# An antibody Fv against a DUF2249 domain-containing protein

The surface this Fv covered on its target, a DUF2249 domain-containing protein from Gammaproteobacteria, was mostly helical. It offered a hydrophobic patch of leucines, prolines, a tyrosine and a methionine, along with several glutamates and an arginine in a loop. All structures and outcomes described here were computed, and none was measured at the bench.

Target sequence: MELRLDVRELEPPVPLERILETLEELPSDDWLKVRHSREPYPLYSLLREMGFDWSTKWQNSECIILIWHAGSPPPGDSGRRL

Starting Fv: VH: QVQLQESGPGLVKPSETLSLTCTVSGFTMGSSTPHWVRQAPGKGLEWLGVIFNPRRTLYNTPFTSRLTISVDTSKNQFSLKLSSVTAADTAVYYCARDDDFDFAHWGQGTLVTVSS VL: EIVLTQSPDFQSVTPKEKVTITCRASQSVDDAVHWYQQKPDQSPKLLIKHASEKASGIPSRFSGSGSGTDFTLTINSLEAEDAATYYCQQTFTLPYTFGQGTKLEIK

Structure prediction before any mutation:
């Protein structure tokens, strides 16, 4: 199942806090979709250390980051596992 | 207002454990990203480690066997313990909060001297 | 681990002059570099975040630039109160690291 989080209009440190809170409880079969106003490059080192994989793309001037447990299949483009 | 304040003994004997507490206000502990940073007298800044939640801590490589960072959310406190200290651990110890991977908020620092 | 090398280590500077401090990373850190000012017996103070964004309340004479491996802190028209030690920090990857510092003194 896709969990969705939009942090584009939130002030620091709230974007990071919301992402970490959601990942703490993320079930192994689910993934998190984050909508961000900019690409948070430093987040990726944390994700790796926490046992997550991710993929980032830009759509309509917004940064979209999909985050899932490392070792699980990546989510598909339509929000379904392939 | 975000505030952080370090506290603990100013003097620790060699081979013993250095123990410090950071008391925070103006934000809720739990999912916050508090870090410990130190600075030896006349030297530069050294990042020690971070705690993301009670189950996840990351330590700088030289400290992985000696450092313990923990949090007590009921007291709005997070703690540092550094075991087997030597004179090389004499430093000002800071706690800091990560906002967007930058440290916008620092405590005032507390000097710990390791001496017989 | 990413090493940050600052230049110069020390500089004695006349008020009103332009000061440039560089920070070079041992590998690319994109824009994840931050600059701090530290005066004697004080905590570090955030000046510039993400290479070029001024922190809240920082005077317009401070600016930052760079990406990848080469970063610059600039003080346009130095003030006497800017005498301090300046540090760059990378947060691109763990462990986070700081440069060795640059001490500025007023002539």
């Amino acid at each position: 199942m896709e969990l969705r989080l939009d942090v584009r209009e939130l002030e620091p440190p709230v974007p990071l806090e919301r992402i970490l809170e959601t990942l703490e409880e993320l079930p192994s079969d689910d993934w998190l979709k984050v909508r961000h106003s900019r690409e948070p490059y430093p987040l990726y080192s944390l994700l790796r250390e926490m046992g997550f994989d991710w993929s980032t793309k830009w759509q309509n001037s917004e940064c979209i980051i999909l985050i899932w447990h490392a070792g699980s299949p990546p989510p598909g483009d339509s929000g379904r596992r392939l | 207002q975000v505030q952080l304040q370090e506290s603990g003994p100013g003097l620790v004997k060699p081979s013993e454990t250095l123990s410090l507490t950071c008391t925070v206000s103006g934000f809720t502990m739990g999912s916050s990203t508090p870090h410990w940073v130190r600075q030896a007298p006349g030297k530069g800044l050294e990042w020690l480690g971070v705690i993301f939640n009670p189950r996840r801590t990351l330590y700088n490589t030289p400290f992985t066997s000696r450092l313990t960072i923990s949090v007590d959310t009921s007291k709005n406190q997070f703690s540092l313990k550094l075991s087997s200290v030597t004179a090389a651990d004499t430093a000002v110890y800071y706690c800091a909060r990560d906002d967007d991977f930058d440290f916008a908020h620092w405590g005032q620092g507390t000097l710990v001297t390791v001496s017989s | 681990e990413i090493v940050l090398t600052q230049s110069p280590d020390f500089q004695s500077v006349t008020p009103k002059e332009k000061v440039t401090i560089t920070c070079r990373a041992s590998q690319s850190v994109d824009d994840a570099v931050h600059w701090y000012q530290q005066k004697p017996d004080q905590s570090p103070k955030l000046l510039i975040k993400h290479a070029s964004e001024k922190a809240s309340g920082i005077p317009s004479r401070f600016s930052g630039s760079g990406s990848g491996t080469d970063f610059t802190l600039t003080i346009n028209s130095l003030e006497a109160e800017d005498a301090a030690t300046y540090y760059c920090q990378q947060t691109f990857t763990l462990p986070y690291t700081f440069g060795q510092g640059t001490k500025l003194e007023i002539k």

Binder residues carry HC or LC for the heavy or light chain, and residues without a prefix belong to the target. Numbering is sequential along each chain and follows no antibody scheme.

At the start, HC F101 in CDR-H3 sat among L16, P42, L43 and L46, while HC D100 formed a salt bridge with R38. CDR-H2 reached E24, L46, E49 and M50, and the light chain covered Y41, P42 and S45. Each candidate was made from the best design so far, called the template, and compared with it.

1. HC R97->W + HC F101->V was predicted to be severely damaging. In the template, these CDR-H3 residues had rested on P13 and the hydrophobic patch, respectively. The candidate could not be placed on the target with confidence. Valine may have been too short to stand in for the phenyl ring, although the bulky tryptophan could also have been responsible.

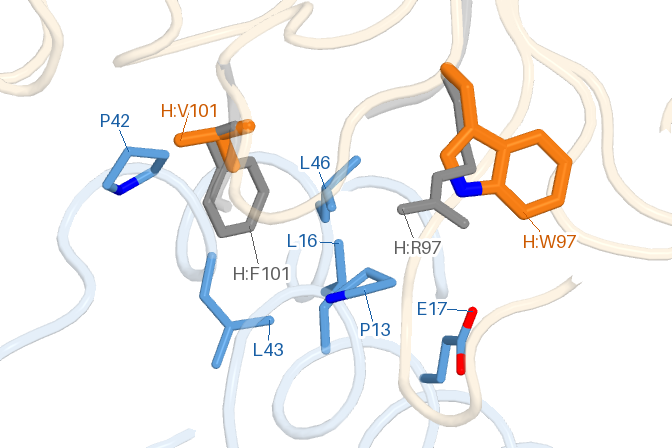
HC F101->V and HC R97->W near P13, L16, P42 and L46, with old side chains gray, new ones orange and target residues blue. Only one of the repeated predictions is pictured each time, with dashes for its possible hydrogen bonds; the text goes by what most predictions agree on, which may be fewer bonds.

2. HC D99->Y + LC A32->E was predicted to be tolerated, with no gain to justify a new template. The CDR-H3 tyrosine kept the aspartate's contact with P13, lay against P12 and hydrogen-bonded to its backbone. The CDR-L1 glutamate met P42 as alanine had. Losses elsewhere, including the hydrogen bond from LC T93 to S45, may have offset the additions.

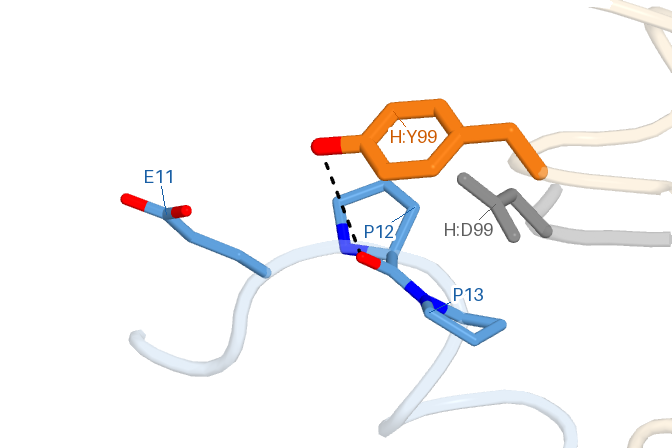
HC D99->Y beside target E11, P12 and P13.

3. HC R56->N + HC D100->Y was predicted to impair binding greatly. HC R56 had bonded to the E49 backbone and leaned on M50, while HC D100 had touched P12 and paired with R38. No reliable pose emerged. Losing the salt bridge was a plausible cause, but so was losing the arginine's reach.

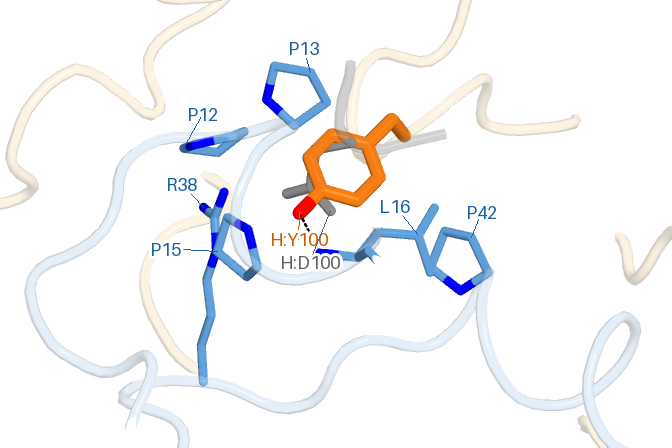
HC D100->Y with target P12, P13 and R38.

4. HC N53->S + LC T91->N + LC T93->E left predicted binding about level, and the template stayed. In CDR-H2, serine turned a simple contact with E24 into a hydrogen bond. In CDR-L3, asparagine met P42 more fully, but both LC position 93 and the LC L94 backbone lost their hydrogen bonds to S45, apparently an even trade.

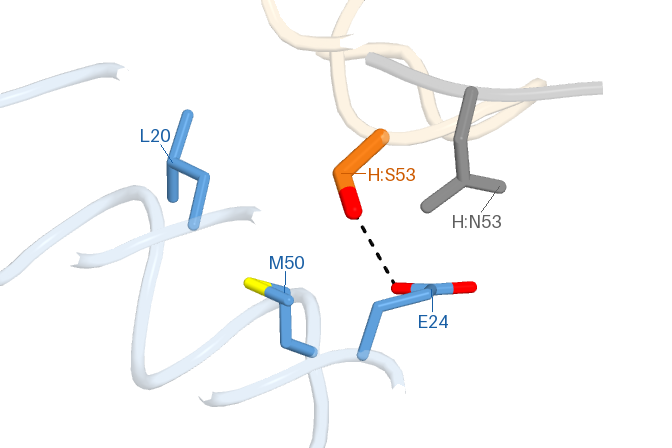
HC N53->S with target L20, E24 and M50.

5. HC N53->Y + LC Y96->K was predicted to be very damaging. The asparagine had lain against E24, whereas LC Y96 in CDR-L3 had made no lasting target contact. With the new pose uncertain, crowding near E24 and a poorly accommodated lysine charge both remained possible.

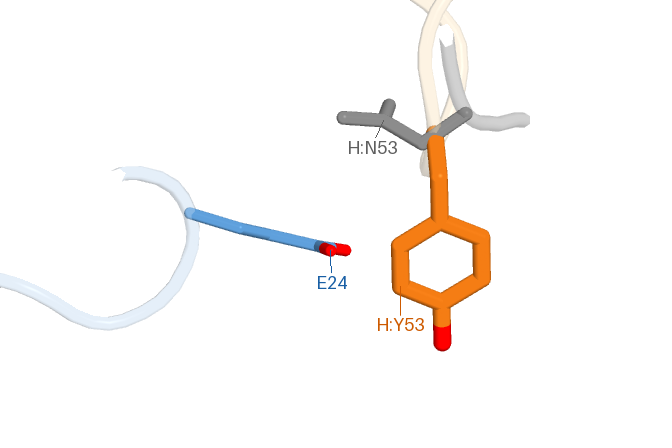
HC N53->Y next to target E24.

6. HC T33->S + LC Y96->R was tolerated in the prediction but was not kept. Serine in CDR-H1 gave up threonine's faint contacts with L16 and L20, and the arginine newly brushed P42, S45 and L46. Nearby, LC T91 settled against P42 and LC T93 lost its bond to S45.

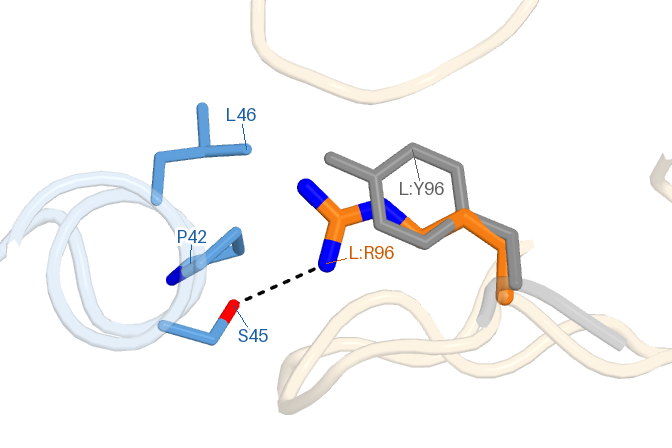
LC Y96->R near target P42, S45 and L46.

7. HC R56->Y + HC F101->L + LC Y96->V was predicted to impair binding sharply. It altered the residues holding E49, M50 and the hydrophobic patch, and no dependable complex resulted. Leucine is hydrophobic but lacks a ring's broad face, which may have mattered, though its effect was not isolated.

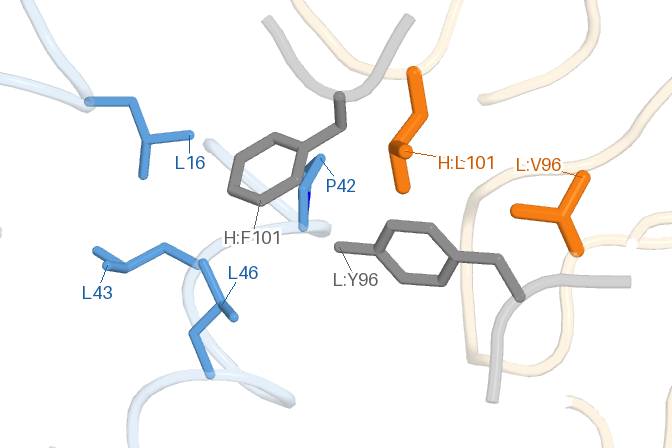
HC F101->L and LC Y96->V with target L16, P42, L43 and L46.

8. For HC F52->A + HC R97->I + HC F101->P, the predicted damage was large. The original side chains had covered L46, P13 and the patch around P42, and the candidate found no convincing position. Removing two aromatic rings probably cost much of the hydrophobic fit, and proline may also have distorted CDR-H3.

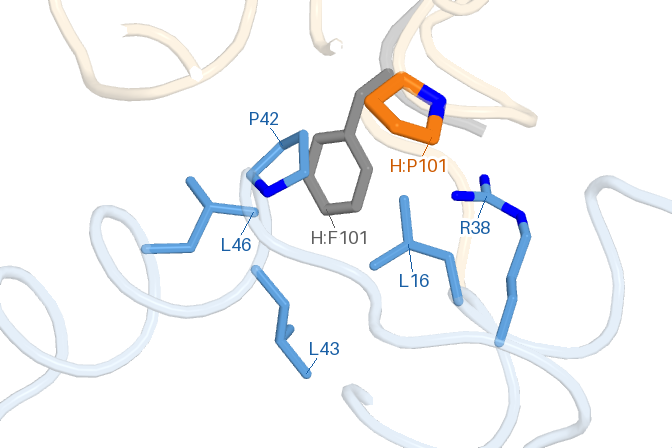
HC F101->P with target L16, R38, P42 and L46.

9. HC S31->D + LC D30->V was predicted to be advantageous and became the template. Valine in CDR-L1 kept the contact with Y41, plausibly suiting that ring better than a carboxylate had. In CDR-H1, serine had only grazed E17 and L20, and aspartate now put a negative charge close to E17. That would normally repel, so the contacts explained the gain only in part.

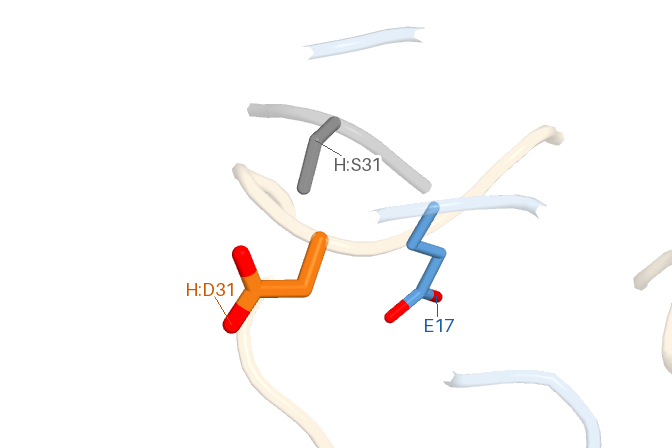
HC S31->D beside target E17.

10. HC T33->M + HC F52->L + HC F101->W was predicted to be tolerated, without displacing the template. Methionine reached L16, L20 and L46, where threonine had hardly met the target. Leucine kept L46 but exchanged L20 for M50, and tryptophan added P40 to phenylalanine's partners. The wider hydrophobic contact brought no net benefit.

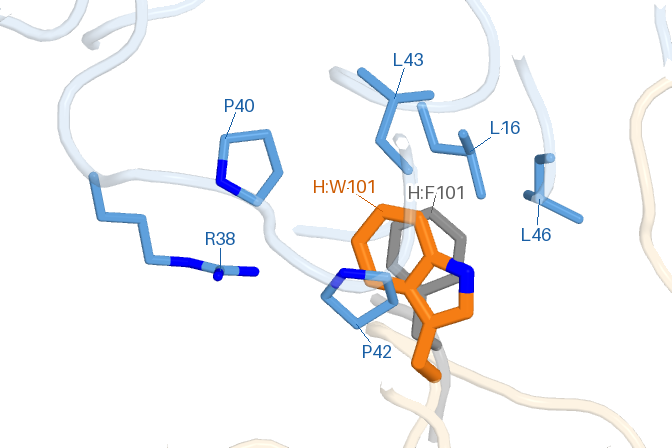
HC F101->W among target L16, P40, P42, L43 and L46.

11. LC D31->W + LC T93->Y was predicted to be highly damaging. The CDR-L1 aspartate had skimmed Y41, and the threonine had hydrogen-bonded to S45. No trustworthy pose remained. Candidates 2, 4 and 6 had lost that bond without net harm, so the bulk of the new rings seemed the likelier cause.

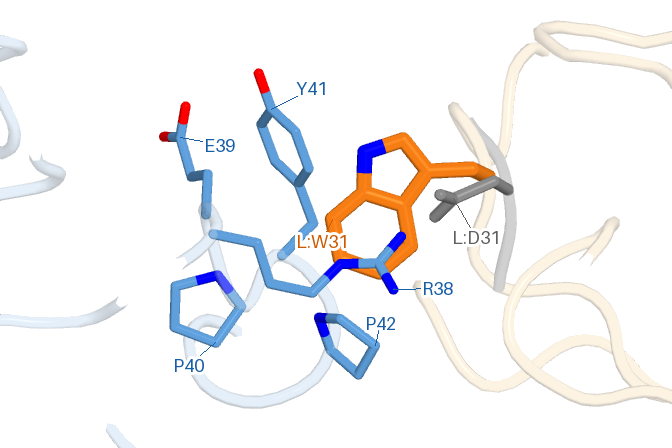
LC D31->W near target P40, Y41 and P42.

12. With HC R55->G + HC D99->Y, predicted binding was greatly impaired. HC R55 in CDR-H2 had formed salt bridges with E24 and E25, while HC D99 had only brushed P12, P13 and L16. The candidate's placement was uncertain. Because the same tyrosine had been tolerated in candidate 2, suspicion fell on losing the arginine or loosening its loop with glycine.

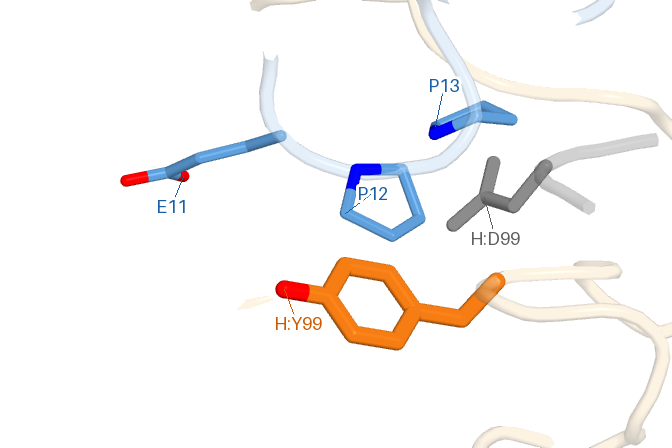
HC D99->Y alongside target E11, P12 and P13.

13. HC F52->Y + HC D98->T + HC F101->H was predicted to be severely damaging. HC F52 had rested on L20 and L46, HC F101 had filled the adjoining patch, and HC D98 had scarcely reached P13 and L16. No clear pose was found, perhaps because more polar rings suited the leucine-rich surface poorly.

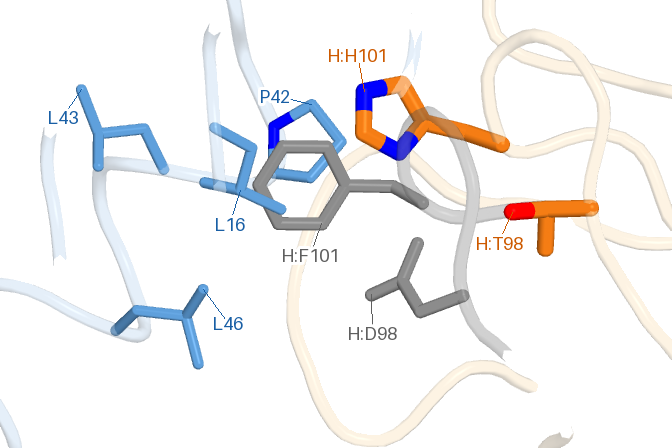
HC F101->H and HC D98->T with target L16, P42, L43 and L46.

14. HC R55->Y + LC H50->I + LC T91->N was predicted to impair binding heavily. The two light-chain residues had made only glancing contact with R38 and P42, respectively. As in candidate 12, the arginine paired with E24 and E25 was removed and the pose became unreliable, suggesting that its positive charge mattered.

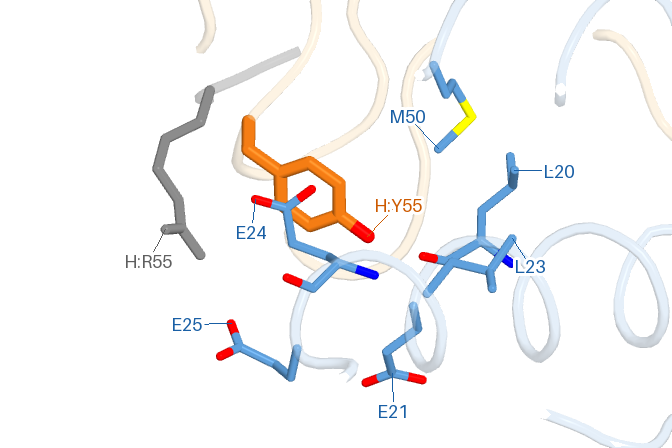
HC R55->Y near target E21, E24 and E25.

15. HC T33->M + HC N53->S + LC T93->Q was predicted to improve binding and was carried forward. Methionine replaced a marginal contact with packing against L16 and L46, and serine hydrogen-bonded to E24. Glutamine gave up the bond to S45, while HC F101 exchanged L43 for P40. Both heavy-chain replacements had appeared in neutral candidates, so the benefit seemed to depend on the combination.

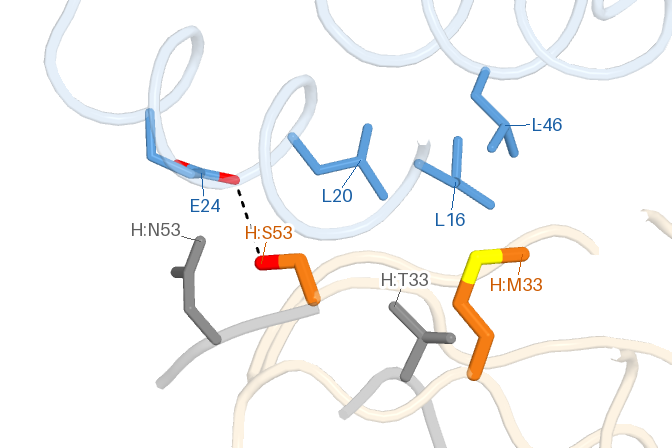
HC T33->M and HC N53->S with target L16, L20, E24 and L46.

16. LC A32->Q + LC T91->S was predicted to be advantageous and gave the next template. Alanine had by now lost steady contact with the target, and the longer glutamine reached Y41. Serine stayed lightly against P42 but no longer grazed Y41. Better coverage of that tyrosine was a reasonable explanation, though neither replacement was tried alone.

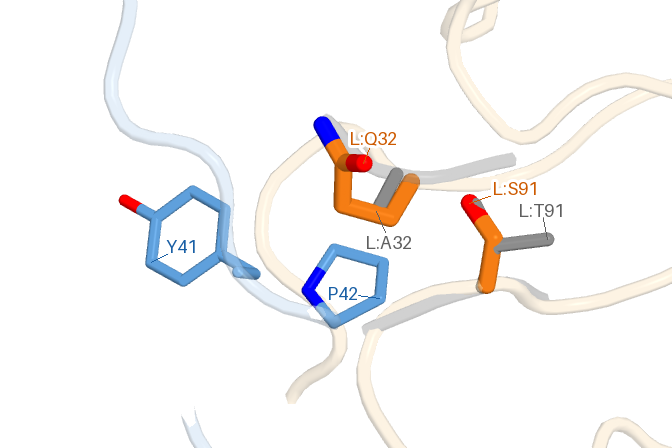
LC T91->S and LC A32->Q beside target Y41 and P42.

17. HC D99->Y + HC F101->W was predicted to be damaging. Tyrosine firmed up the faint contacts with P12 and P13 and bonded to the P12 backbone, and tryptophan added L43. However, the backbone hydrogen bond from HC S32 to E17 disappeared. Each replacement had been tolerated in another setting, so together the larger rings may have shifted the heavy chain.

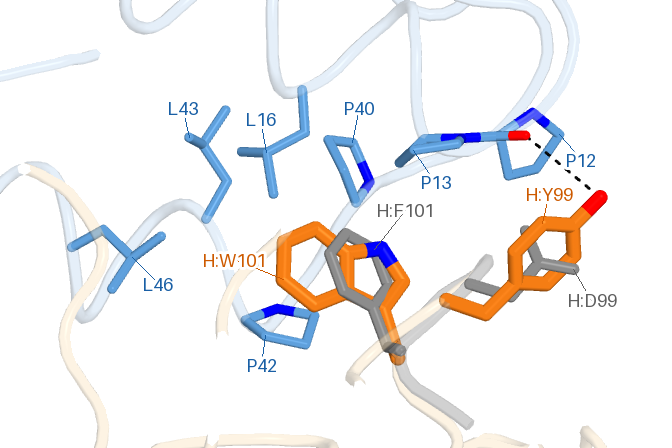
HC F101->W and HC D99->Y with target P12, P13, L16 and P42.

18. HC S32->Y + HC L58->S + HC F101->W was predicted to impair binding greatly. The CDR-H1 tyrosine met P13, but the bond to E17 was gone. Serine hydrogen-bonded to E49 where leucine had packed, and tryptophan traded P40 for L43 and L46. HC S53 also let go of E24, and CDR-L3 lost contacts with P42 and L46, suggesting a disturbance across the interface.

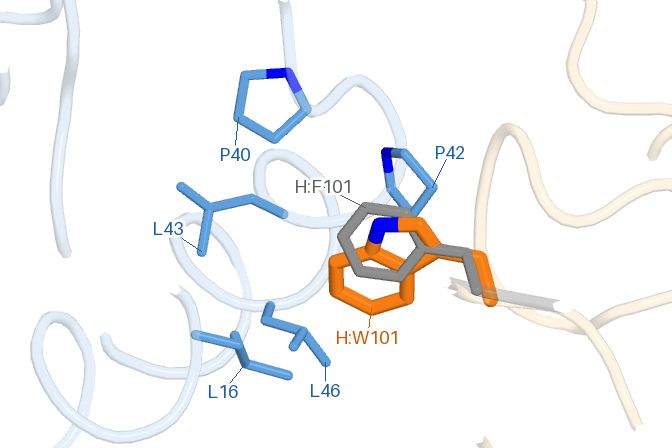
HC F101->W with target L16, P40, P42, L43 and L46.

The best design was candidate 16, which had a confidently modelled interface and was predicted to bind far better than the start. It carried HC S31->D + HC T33->M + HC N53->S + LC D30->V + LC A32->Q + LC T91->S + LC T93->Q.

Final Fv: VH: QVQLQESGPGLVKPSETLSLTCTVSGFTMGDSMPHWVRQAPGKGLEWLGVIFSPRRTLYNTPFTSRLTISVDTSKNQFSLKLSSVTAADTAVYYCARDDDFDFAHWGQGTLVTVSS VL: EIVLTQSPDFQSVTPKEKVTITCRASQSVVDQVHWYQQKPDQSPKLLIKHASEKASGIPSRFSGSGSGTDFTLTINSLEAEDAATYYCQQSFQLPYTFGQGTKLEIK

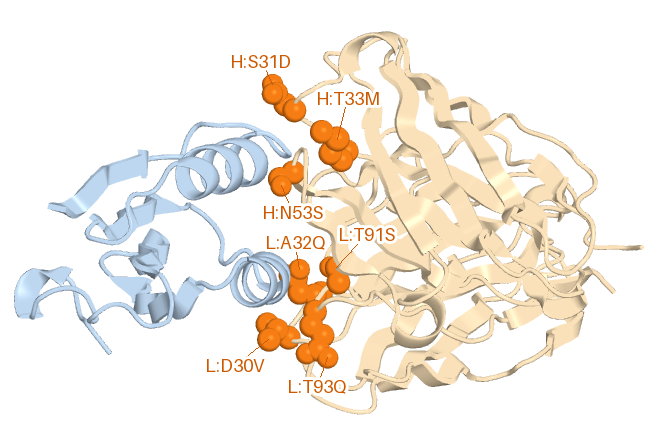
The whole final complex, with the target pale blue, the binder pale orange and side chains that differ from the start as orange spheres.

For this target, the predictions favored a hydrophobic centre, with phenylalanine at HC 101 against L16, P40 and P42, and another at HC 52 against L20, L46 and M50. Around it they favored an acid at HC 100 for R38 and small residues at HC 32 and HC 53 for hydrogen bonds to E17 and E24. They also favored keeping the arginines at HC 55 and HC 56 near the acidic edge, where HC R56 paired with E24 in the final model. On the light chain, uncharged LC V30, LC Q32 and LC F92 covered Y41, while LC L94 held S45 and L46 and LC Y96 met P42.

The predictions argued against smaller or more polar residues at HC 101, and tryptophan there never appeared in an improved candidate. They also disfavored removing charged partners of the target or adding several bulky rings at once, even when those rings made new contacts. Since every candidate combined replacements, these preferences at single positions remain inferences.